Side-chain changes in an antibody Fv designed against a Demequina DUF6457 protein

The target was a DUF6457 domain-containing protein from Demequina, and the sequence used may represent a single domain of it. The site was a largely helical surface, rich in acidic side chains but also bearing arginines, histidines and leucines.

Target sequence: MTEPATLDDWTAAVEAALGLAPGTVDTDAVLDLVREVAHGVMRPAGPIAAYLVGYAAGAARTDPHDGILAVEELVNGWESP

Starting Fv: VH: EVQLVESGGGLVQPGGSLRLSCAASEFIISKRYMSWVRQAPGKGLEWVSVIKPTGTTYYADSVKGRFTISRDNSKNTLYLQMNSLRAEDTGVYYCARSIARTFAYWGQGTLVTVSS VL: DIQMTQSPSSLSASVGDRVTITCQASQDIDDWLNWYQQKPGKAPKLLIFDATTLQTGVPSRFSASGSGTDFTFTISSLQPEDIATYYCHQMDRRGSTFGQGTRLEIK

This is the structural model for those sequences.
């Protein structure tokens, strides 16, 4: 019987296909971000936020965690108004 | 092999103080949502406190004003400072790491007994 | 505060039985509900998240359903190793709440 592919297997395959080093994505941090945005804004906003964080980090050559923190702060303010 | 190891539990008198520690390995504690969860003997689970990657903290009403969650990023360690302890604070205290609002990793727990 | 109410508080069943536990939230929590198993002397273990999704490595005899305020957890064919206390759980931005637990025993 074949074992189902894990999320780590999928993630590693995508990293390889895109020419990224193994372990480029902090999967747990991205999952946290997507859940916080979905709960605080709406479900489709989660994947969009993750894309924008990755794009900004790549464009600026910065740590994606900086963008994650910034978006999480934005979500906190979003629900207040 | 993500590991969370709690320590600092023990016997303390009512009104006393105790500091719990949770040493984390295989991940960076400041990048994670970290909580304390407790369980009184023979009772259910009770969430106590969370510290978020942003540094924001929240507390259960039952401990607010008495307990302080914190972390030392240079030691990769989570803390719970417990002051003005009461008999009802007795229980096993777990350190827990969340992923997408689930408690995915738990330590073994440390026992706190508040008794005269 | 969101309260989580489980039923029953305790339950005895025979090996091979179908076991059902329910959980009711005091307000709509969409499908953002988790189920945990805790064996005596051990830390809890995540079984199900997002109301219906099995955690990796959890046997297929475990399942769950529901959304909004009413949630159900099922063991299709009880095994001896399933003796434990089961908790439903929700987490929002400011904290989290567990149900009071359901203690499951073998007859």
């Amino acid at each position: 019987m074949t074992e189902p592919a894990t999320l780590d297997d999928w993630t590693a395959a995508v990293e390889a296909a895109l020419g990224l080093a193994p372990g480029t994505v902090d999967t747990d941090a991205v999952l946290d971000l997507v859940r916080e945005v979905a709960h605080g804004v709406m479900r489709p906003a989660g994947p969009i936020a993750a894309y924008l964080v990755g794009y900004a980090a790549g464009a600026a050559r910065t740590d994606p965690h900086d963008g994650i923190l910034a978006v999480e702060e934005l979500v906190n303010g979003w629900e207040s108004p | 092999e993500v590991q969370l190891v709690e320590s600092g539990g023990g016997l303390v008198q009512p009104g006393g103080s105790l500091r719990l520690s949770c040493a984390a390995s295989e991940f960076i504690i400041s990048k994670r949502y970290m909580s304390w969860v407790r369980q009184a003997p023979g009772k259910g689970l009770e969430w106590v406190s969370v510290i978020k990657p942003t540094g924001t903290t929240y507390y259960a009403d039952s401990v607010k004003g008495r307990f302080t969650i914190s972390r030392d990023n240079s030691k990769n360690t989570l803390y719970l400072q417990m002051n003005s302890l009461r008999a009802e604070d007795t229980g096993v205290y777990y350190c827990a790491r969340s992923i997408a609002r689930t408690f995915a990793y738990w330590g073994q727990g440390t026992l706190v007994t508040v008794s005269s | 505060d969101i309260q989580m109410t489980q039923s029953p508080s305790s339950l005895s069943a025979s090996v091979g039985d179908r076991v059902t536990i329910t959980c009711q939230a005091s307000q709509d929590i969409d499908d953002w509900l988790n189920w945990y198993q805790q064996k005596p002397g051990k830390a809890p273990k995540l079984l199900i998240f997002d109301a219906t999704t099995l955690q990796t490595g959890v046997p297929s005899r475990f399942s769950a359903s529901g959304s909004g305020t009413d949630f159900t957890f099922t063991i299709s064919s009880l095994q001896p190793e399933d003796i434990a206390t089961y908790y439903c759980h929700q987490m929002d931005r400011r904290g989290s709440t567990f149900g009071q637990g359901t203690r499951l025993e073998i007859k």

Heavy- and light-chain residues carry the prefixes H: and L:, while target residues have none, and numbering is sequential along each chain. All structures and effects described here came from computational prediction and may not reflect real binding.

In the starting model, H:Arg32 and H:Arg97 formed salt bridges with Asp26 and Asp28, L:Asp50 with Arg35, and both L:Asp30 and L:Asp31 with Arg43. The third heavy-chain loop lay across the helix running from Asp28 to His39, and L:Trp32 rested against Ala38, His39 and Arg43.

1. With the change of H:tyrosine 33 to histidine installed, the binder was predicted to be superior. The tyrosine, in the first heavy-chain loop, had lain against Asp32 and Glu36 and hydrogen-bonded to Glu72. Histidine kept the packing and lost the bond. Elsewhere, H:Lys52 gained a salt bridge with Glu36, H:Thr56 a hydrogen bond to Asn76, and L:Arg93 a contact with Glu36. The smaller ring may have let these neighbours settle closer. This became the best design so far.

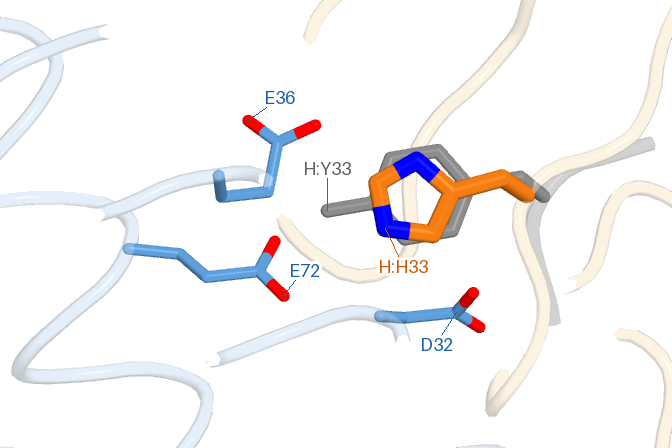
H:tyrosine 33 to histidine beside Asp32, Glu36 and Glu72, with the old side chain in gray, the new one in orange and target residues in blue. In every panel, a dashed line is a polar contact in that particular model; the text goes by what most predictions agree on, which may be fewer bonds.

2. On changing H:arginine 101 to phenylalanine, predicted binding went up. In the third heavy-chain loop, the arginine had touched Arg35 and His39, formed a salt bridge with Glu36, and hydrogen-bonded to His39 and the Arg35 backbone. Phenylalanine gave up the polar bonds and lay against all three residues. A flat, neutral ring perhaps suited this patch better than a flexible cation close to Arg35. The change was carried forward together with H:His33.

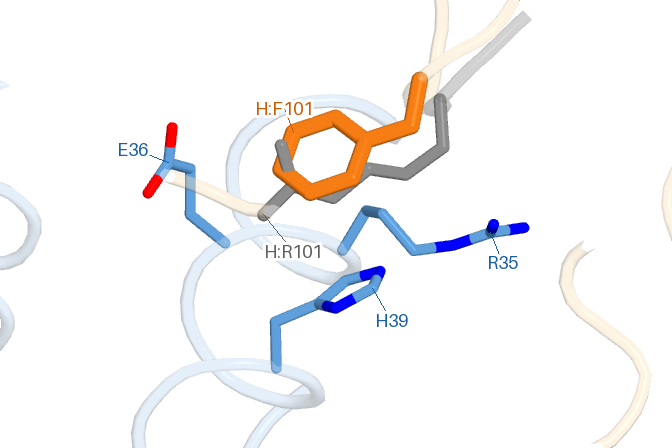
H:arginine 101 to phenylalanine, shown with Arg35, Glu36 and His39.

3. Changing H:phenylalanine 101 to tryptophan gave a worse binder in the model. Tryptophan covered the same Arg35, Glu36 and His39 and added a hydrogen bond to Glu36. However, H:Ala100 exchanged its contact with Leu31 for one with Arg35, while L:Asp92 came against His39. The larger ring may have displaced the loop, and phenylalanine was retained.

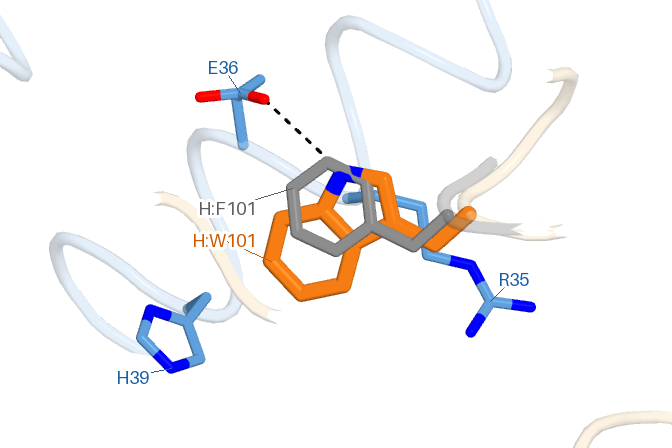
H:phenylalanine 101 to tryptophan, shown with Arg35, Glu36 and His39.

4. With H:proline 53 changed to threonine, the binder was expected to prove far inferior. The proline, in the second heavy-chain loop, had only grazed His65, Leu69 and Glu72. Threonine hydrogen-bonded to Glu72, but H:Thr56 lost its bond to Asn76, and H:His33 traded packing against Glu36 for a hydrogen bond. Because proline restricts the backbone, its value may have lain in shaping the loop. It was kept.

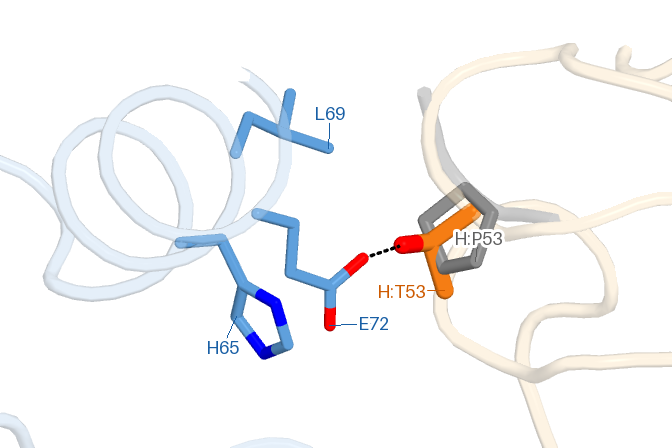
H:proline 53 to threonine, shown with His65, Leu69 and Glu72.

5. When L:arginine 93 was changed to phenylalanine, predicted binding fell sharply. From the third light-chain loop, the arginine had formed salt bridges with Glu36 and Glu79, hydrogen-bonded to Asn76, and lain along Glu36, His39 and Val75. Phenylalanine touched only Glu79. New contacts from H:His33 to Glu72 and from L:Asp92 to His39 evidently could not replace a cation spanning the two glutamates, and the change was discarded.

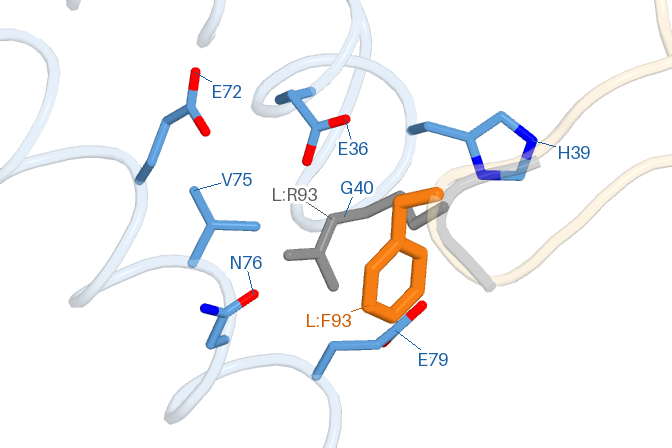
L:arginine 93 to phenylalanine, shown with Glu36, His39, Asn76, Glu79 and neighbouring target residues.

6. The change of H:arginine 97 to isoleucine yielded a poorer predicted binder. At the base of the third heavy-chain loop, the arginine had paired with Asp28, whereas isoleucine made no lasting contact with the target. A short hydrocarbon cannot supply the reach or the charge for that salt bridge, which probably explained the loss. Arginine stayed.

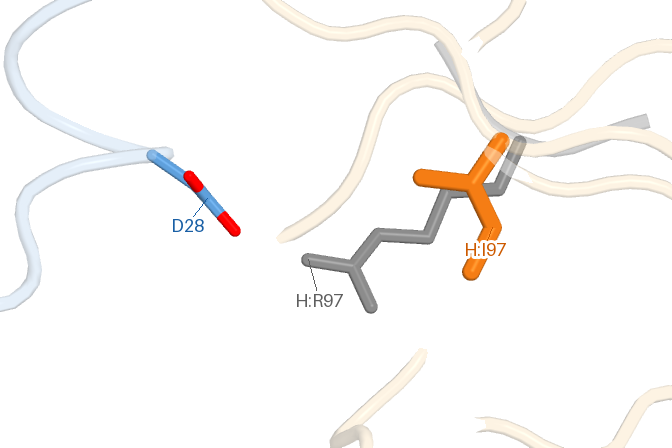
H:arginine 97 to isoleucine, shown with Asp28.

7. With L:arginine 93 changed to histidine, the modelled binder proved inferior. Histidine rested against His39 and Gly40 but made none of the arginine's bonds to Glu36, Asn76 and Glu79. L:Met91 gained a backbone hydrogen bond to His39 and L:Asp92 also met that residue, while H:His33 lost its packing against Glu36. Histidine, shorter and mostly uncharged at neutral pH, seemed unable to serve the acidic pair and was not adopted.

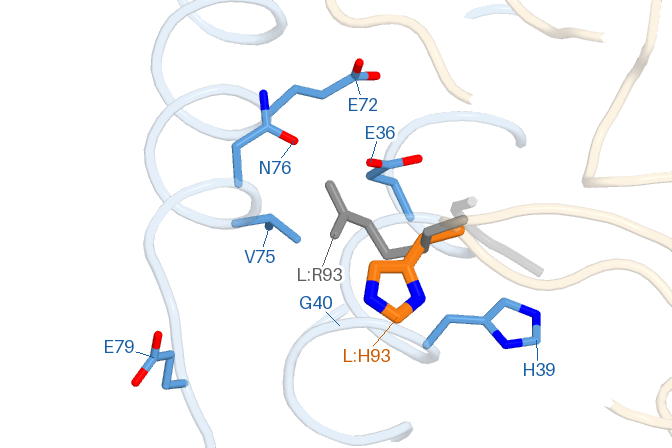
L:arginine 93 to histidine, shown with Glu36, His39, Gly40, Glu79 and neighbouring target residues.

8. On changing H:proline 53 to histidine, predicted binding dropped steeply. Histidine engaged the target more closely than proline had, lying against Ile68, Leu69 and Glu72 and hydrogen-bonding to the last, and H:Thr54 reached Leu69. As with threonine, however, H:His33 acquired a hydrogen bond to Glu36 and H:Thr56 lost its bond to Asn76. The added contact apparently did not repay a disturbed loop, so proline remained.

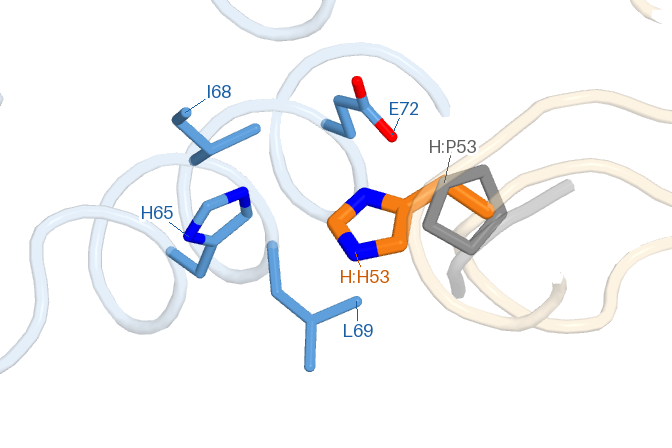
H:proline 53 to histidine, shown with His65, Ile68, Leu69 and Glu72.

9. Changing L:aspartate 30 to lysine made no appreciable difference to predicted binding. The aspartate, in the first light-chain loop, had formed a salt bridge with Arg43, which lysine merely brushed. Tolerance of a charge reversal suggested that this bridge contributed little, perhaps because L:Asp31 also paired with Arg43. The best design so far was left unaltered.

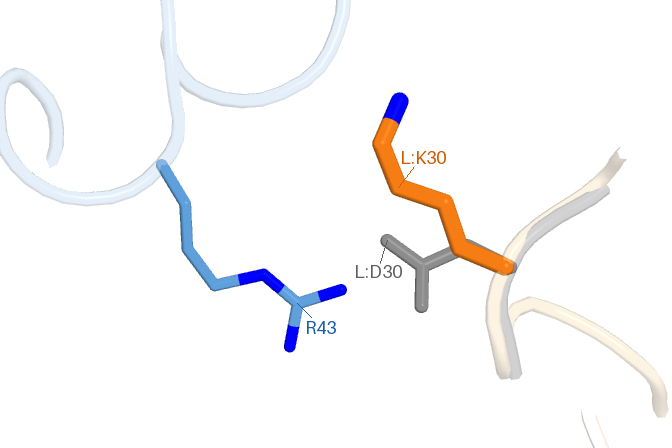
L:aspartate 30 to lysine, shown with Arg43.

10. With H:serine 30 changed to arginine, the binder was predicted to be about equivalent. The serine, in the first heavy-chain loop, had no persistent target contact. Arginine only skimmed Leu69, against which H:Thr54 now also lay. The new charge found no acidic partner, consistent with a position at the margin of the interface, and serine was kept.

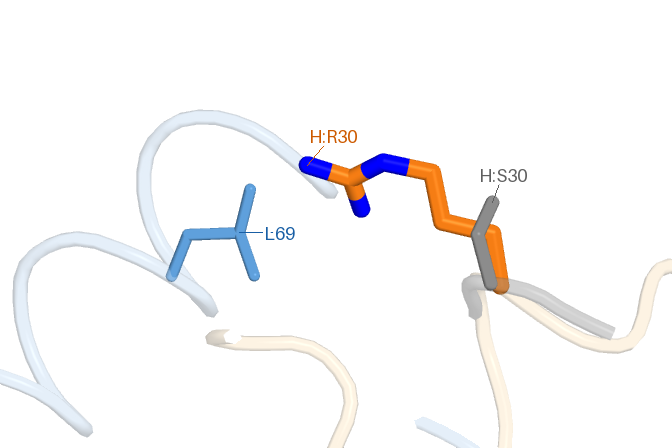
H:serine 30 to arginine, shown with Leu69.

11. When H:proline 53 was changed to serine, computed binding went down markedly. Serine replaced the proline's light contacts with a hydrogen bond to Glu72. Once more H:His33 bonded to Glu36 and H:Thr56 released Asn76. Since small, branched and aromatic replacements all behaved alike, the likely cause was loss of the proline's backbone constraint rather than side-chain bulk. The change was rejected.

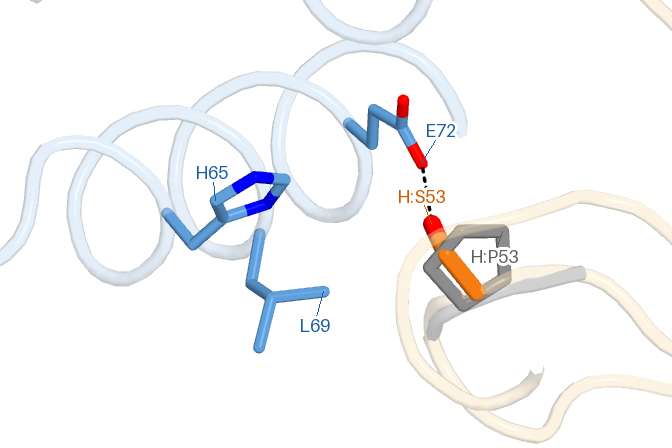
H:proline 53 to serine, shown with His65, Leu69 and Glu72.

12. The change of H:threonine 54 to serine left predicted binding much as it was. In the second heavy-chain loop, the threonine had rested against Glu72 and Glu73. Serine lost Glu73 but stayed against Glu72, hydrogen-bonding to it through both side chain and backbone, and H:Lys52 also came against Glu72. The new bonds may have balanced the missing methyl group. Threonine was retained.

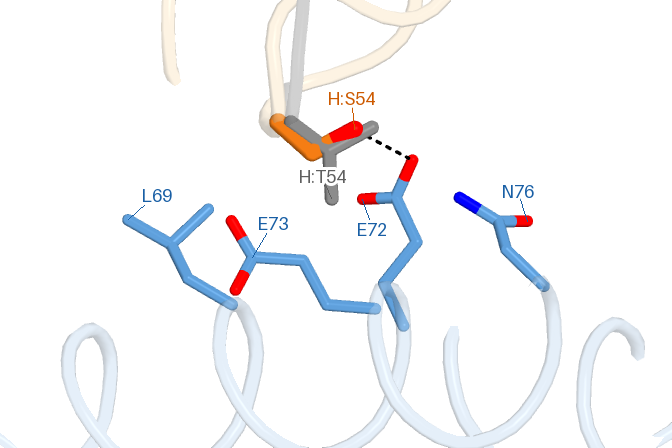
H:threonine 54 to serine, shown with Leu69, Glu72, Glu73 and Asn76.

13. With L:arginine 94 changed to histidine, the binder was expected to perform about equally. This third-loop arginine had formed a salt bridge with Glu79, and histidine substituted a hydrogen bond to the same residue. A polar partner thus appeared sufficient here, possibly because L:Arg93 already offered Glu79 a positive charge. The change was not carried forward.

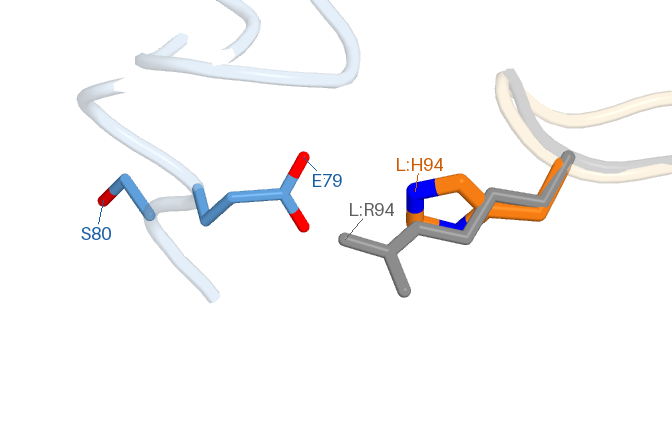
L:arginine 94 to histidine, shown with Glu79 and Ser80.

14. On changing H:lysine 52 to serine, predicted binding decreased greatly. The lysine had reached from the second heavy-chain loop to form a salt bridge with Glu36, whereas serine made only a glancing contact with Glu72. H:His33 gained a hydrogen bond to Glu36 but lost its packing against Asp32. This acidic region seemed to need the long cationic side chain, which was kept.

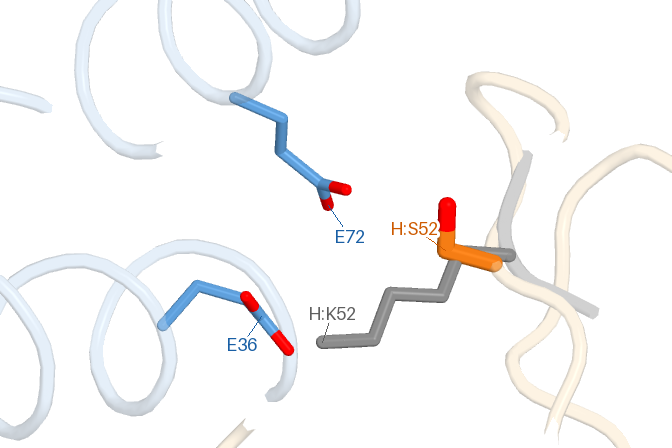
H:lysine 52 to serine, shown with Glu36 and Glu72.

15. Changing H:lysine 52 to tyrosine produced a far worse binder in the model. Tyrosine was long enough to lie against Glu36 but could not form the salt bridge. H:His33 again bonded to Glu36, H:Ala100 and L:Trp32 came against Arg35, and L:Arg93 lost its contact with His39. Taken with the serine result, this pointed to charge, more than size, as the lysine's contribution. Tyrosine was not adopted.

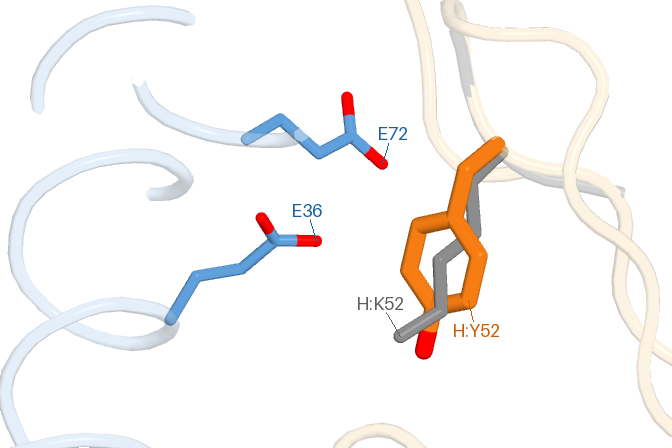
H:lysine 52 to tyrosine, shown with Glu36 and Glu72.

16. With L:arginine 93 changed to tyrosine, the binder was predicted to be much inferior. Tyrosine touched only His39, as L:Asp92 now did too, and the bonds to Glu36, Asn76 and Glu79 disappeared. Every ring tried here had forfeited those bonds, which plausibly accounted for the losses, although the contacts did not clearly explain why histidine cost less. Arginine remained in place.

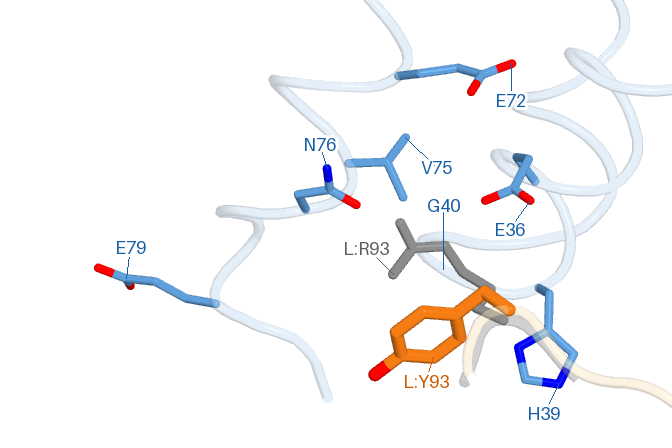
L:arginine 93 to tyrosine, shown with Glu36, His39, Asn76, Glu79 and neighbouring target residues.

17. When L:methionine 91 was changed to tryptophan, modelled binding went down. Both side chains, in the third light-chain loop, made only marginal contact with His39, and with tryptophan H:Ala100 and L:Trp32 additionally met Arg35. These contacts did not account for the decline, though the bulky ring may have crowded the antibody's own loops. Methionine was kept.

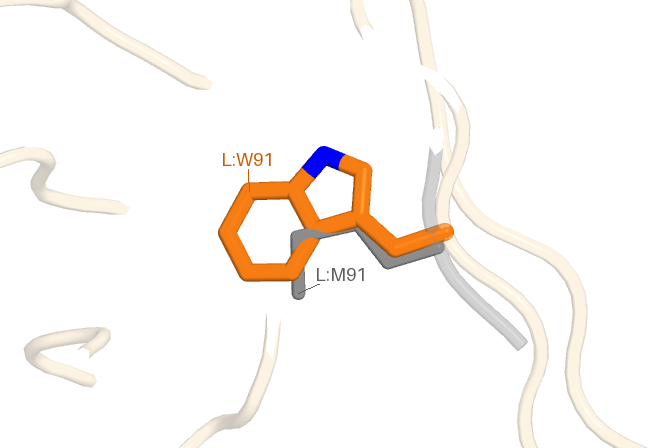
Close-up of the change from L:methionine 91 to tryptophan, with no target residue near enough to be drawn.

18. The change of H:alanine 100 to serine gave essentially unchanged predicted binding. Like alanine, serine lay against Leu31 and made a backbone hydrogen bond to Asp32 from the third heavy-chain loop. Its hydroxyl added a bond to Arg35, which perhaps only repaid the cost of shedding water. Alanine was retained.

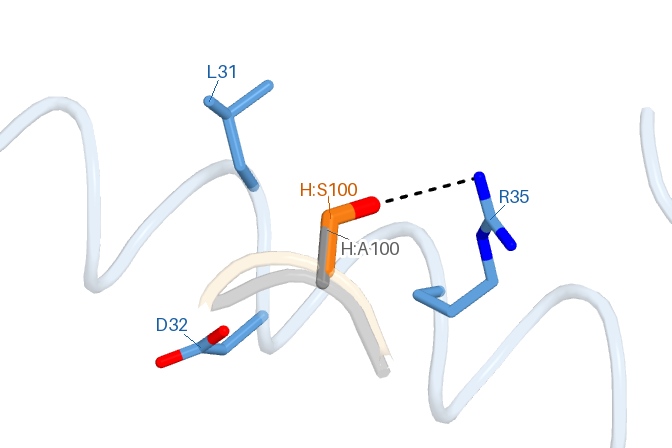
H:alanine 100 to serine, shown with Leu31, Asp32 and Arg35.

The best design overall was that of trial 2, which combined H:tyrosine 33 to histidine with H:arginine 101 to phenylalanine. It was predicted to bind far better than the starting Fv, and its interface was modelled with confidence.

Final Fv: VH: EVQLVESGGGLVQPGGSLRLSCAASEFIISKRHMSWVRQAPGKGLEWVSVIKPTGTTYYADSVKGRFTISRDNSKNTLYLQMNSLRAEDTGVYYCARSIAFTFAYWGQGTLVTVSS VL: DIQMTQSPSSLSASVGDRVTITCQASQDIDDWLNWYQQKPGKAPKLLIFDATTLQTGVPSRFSASGSGTDFTFTISSLQPEDIATYYCHQMDRRGSTFGQGTRLEIK

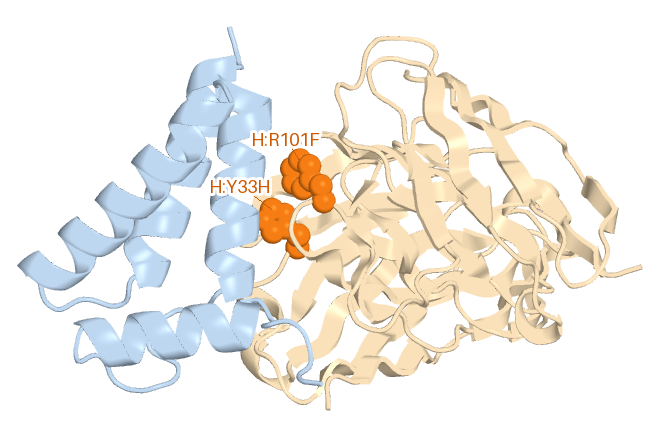
The whole final complex, with the target in pale blue, the binder in pale orange and the side chains that differ from the start as orange spheres.

Taken together, the predictions favored long, positively charged side chains facing the target's acidic residues: H:Lys52 at Glu36, L:Arg93 between Glu36 and Glu79, and H:Arg97 at Asp28. They preferred rings of moderate size along the same helix, with histidine at H:33 over Asp32 and Glu36 and phenylalanine at H:101 over Arg35, Glu36 and His39. Proline was strongly favored at H:53, probably for loop shape. The contacts of H:Arg32, L:Asp31, L:Trp32 and L:Asp50 persisted in the final model but were not tested, while H:30, H:54, H:100, L:30 and L:94 each tolerated the one alternative tried.

The predictions argued against removing the positive charge at H:52, H:97 or L:93, replacing H:Pro53, or placing tryptophan at H:101 or L:91. An added hydrogen bond was not in itself a sign of better predicted binding. The favored binder kept its cations on the acidic residues, its second heavy-chain loop constrained and its rings no larger than the surface appeared to accommodate.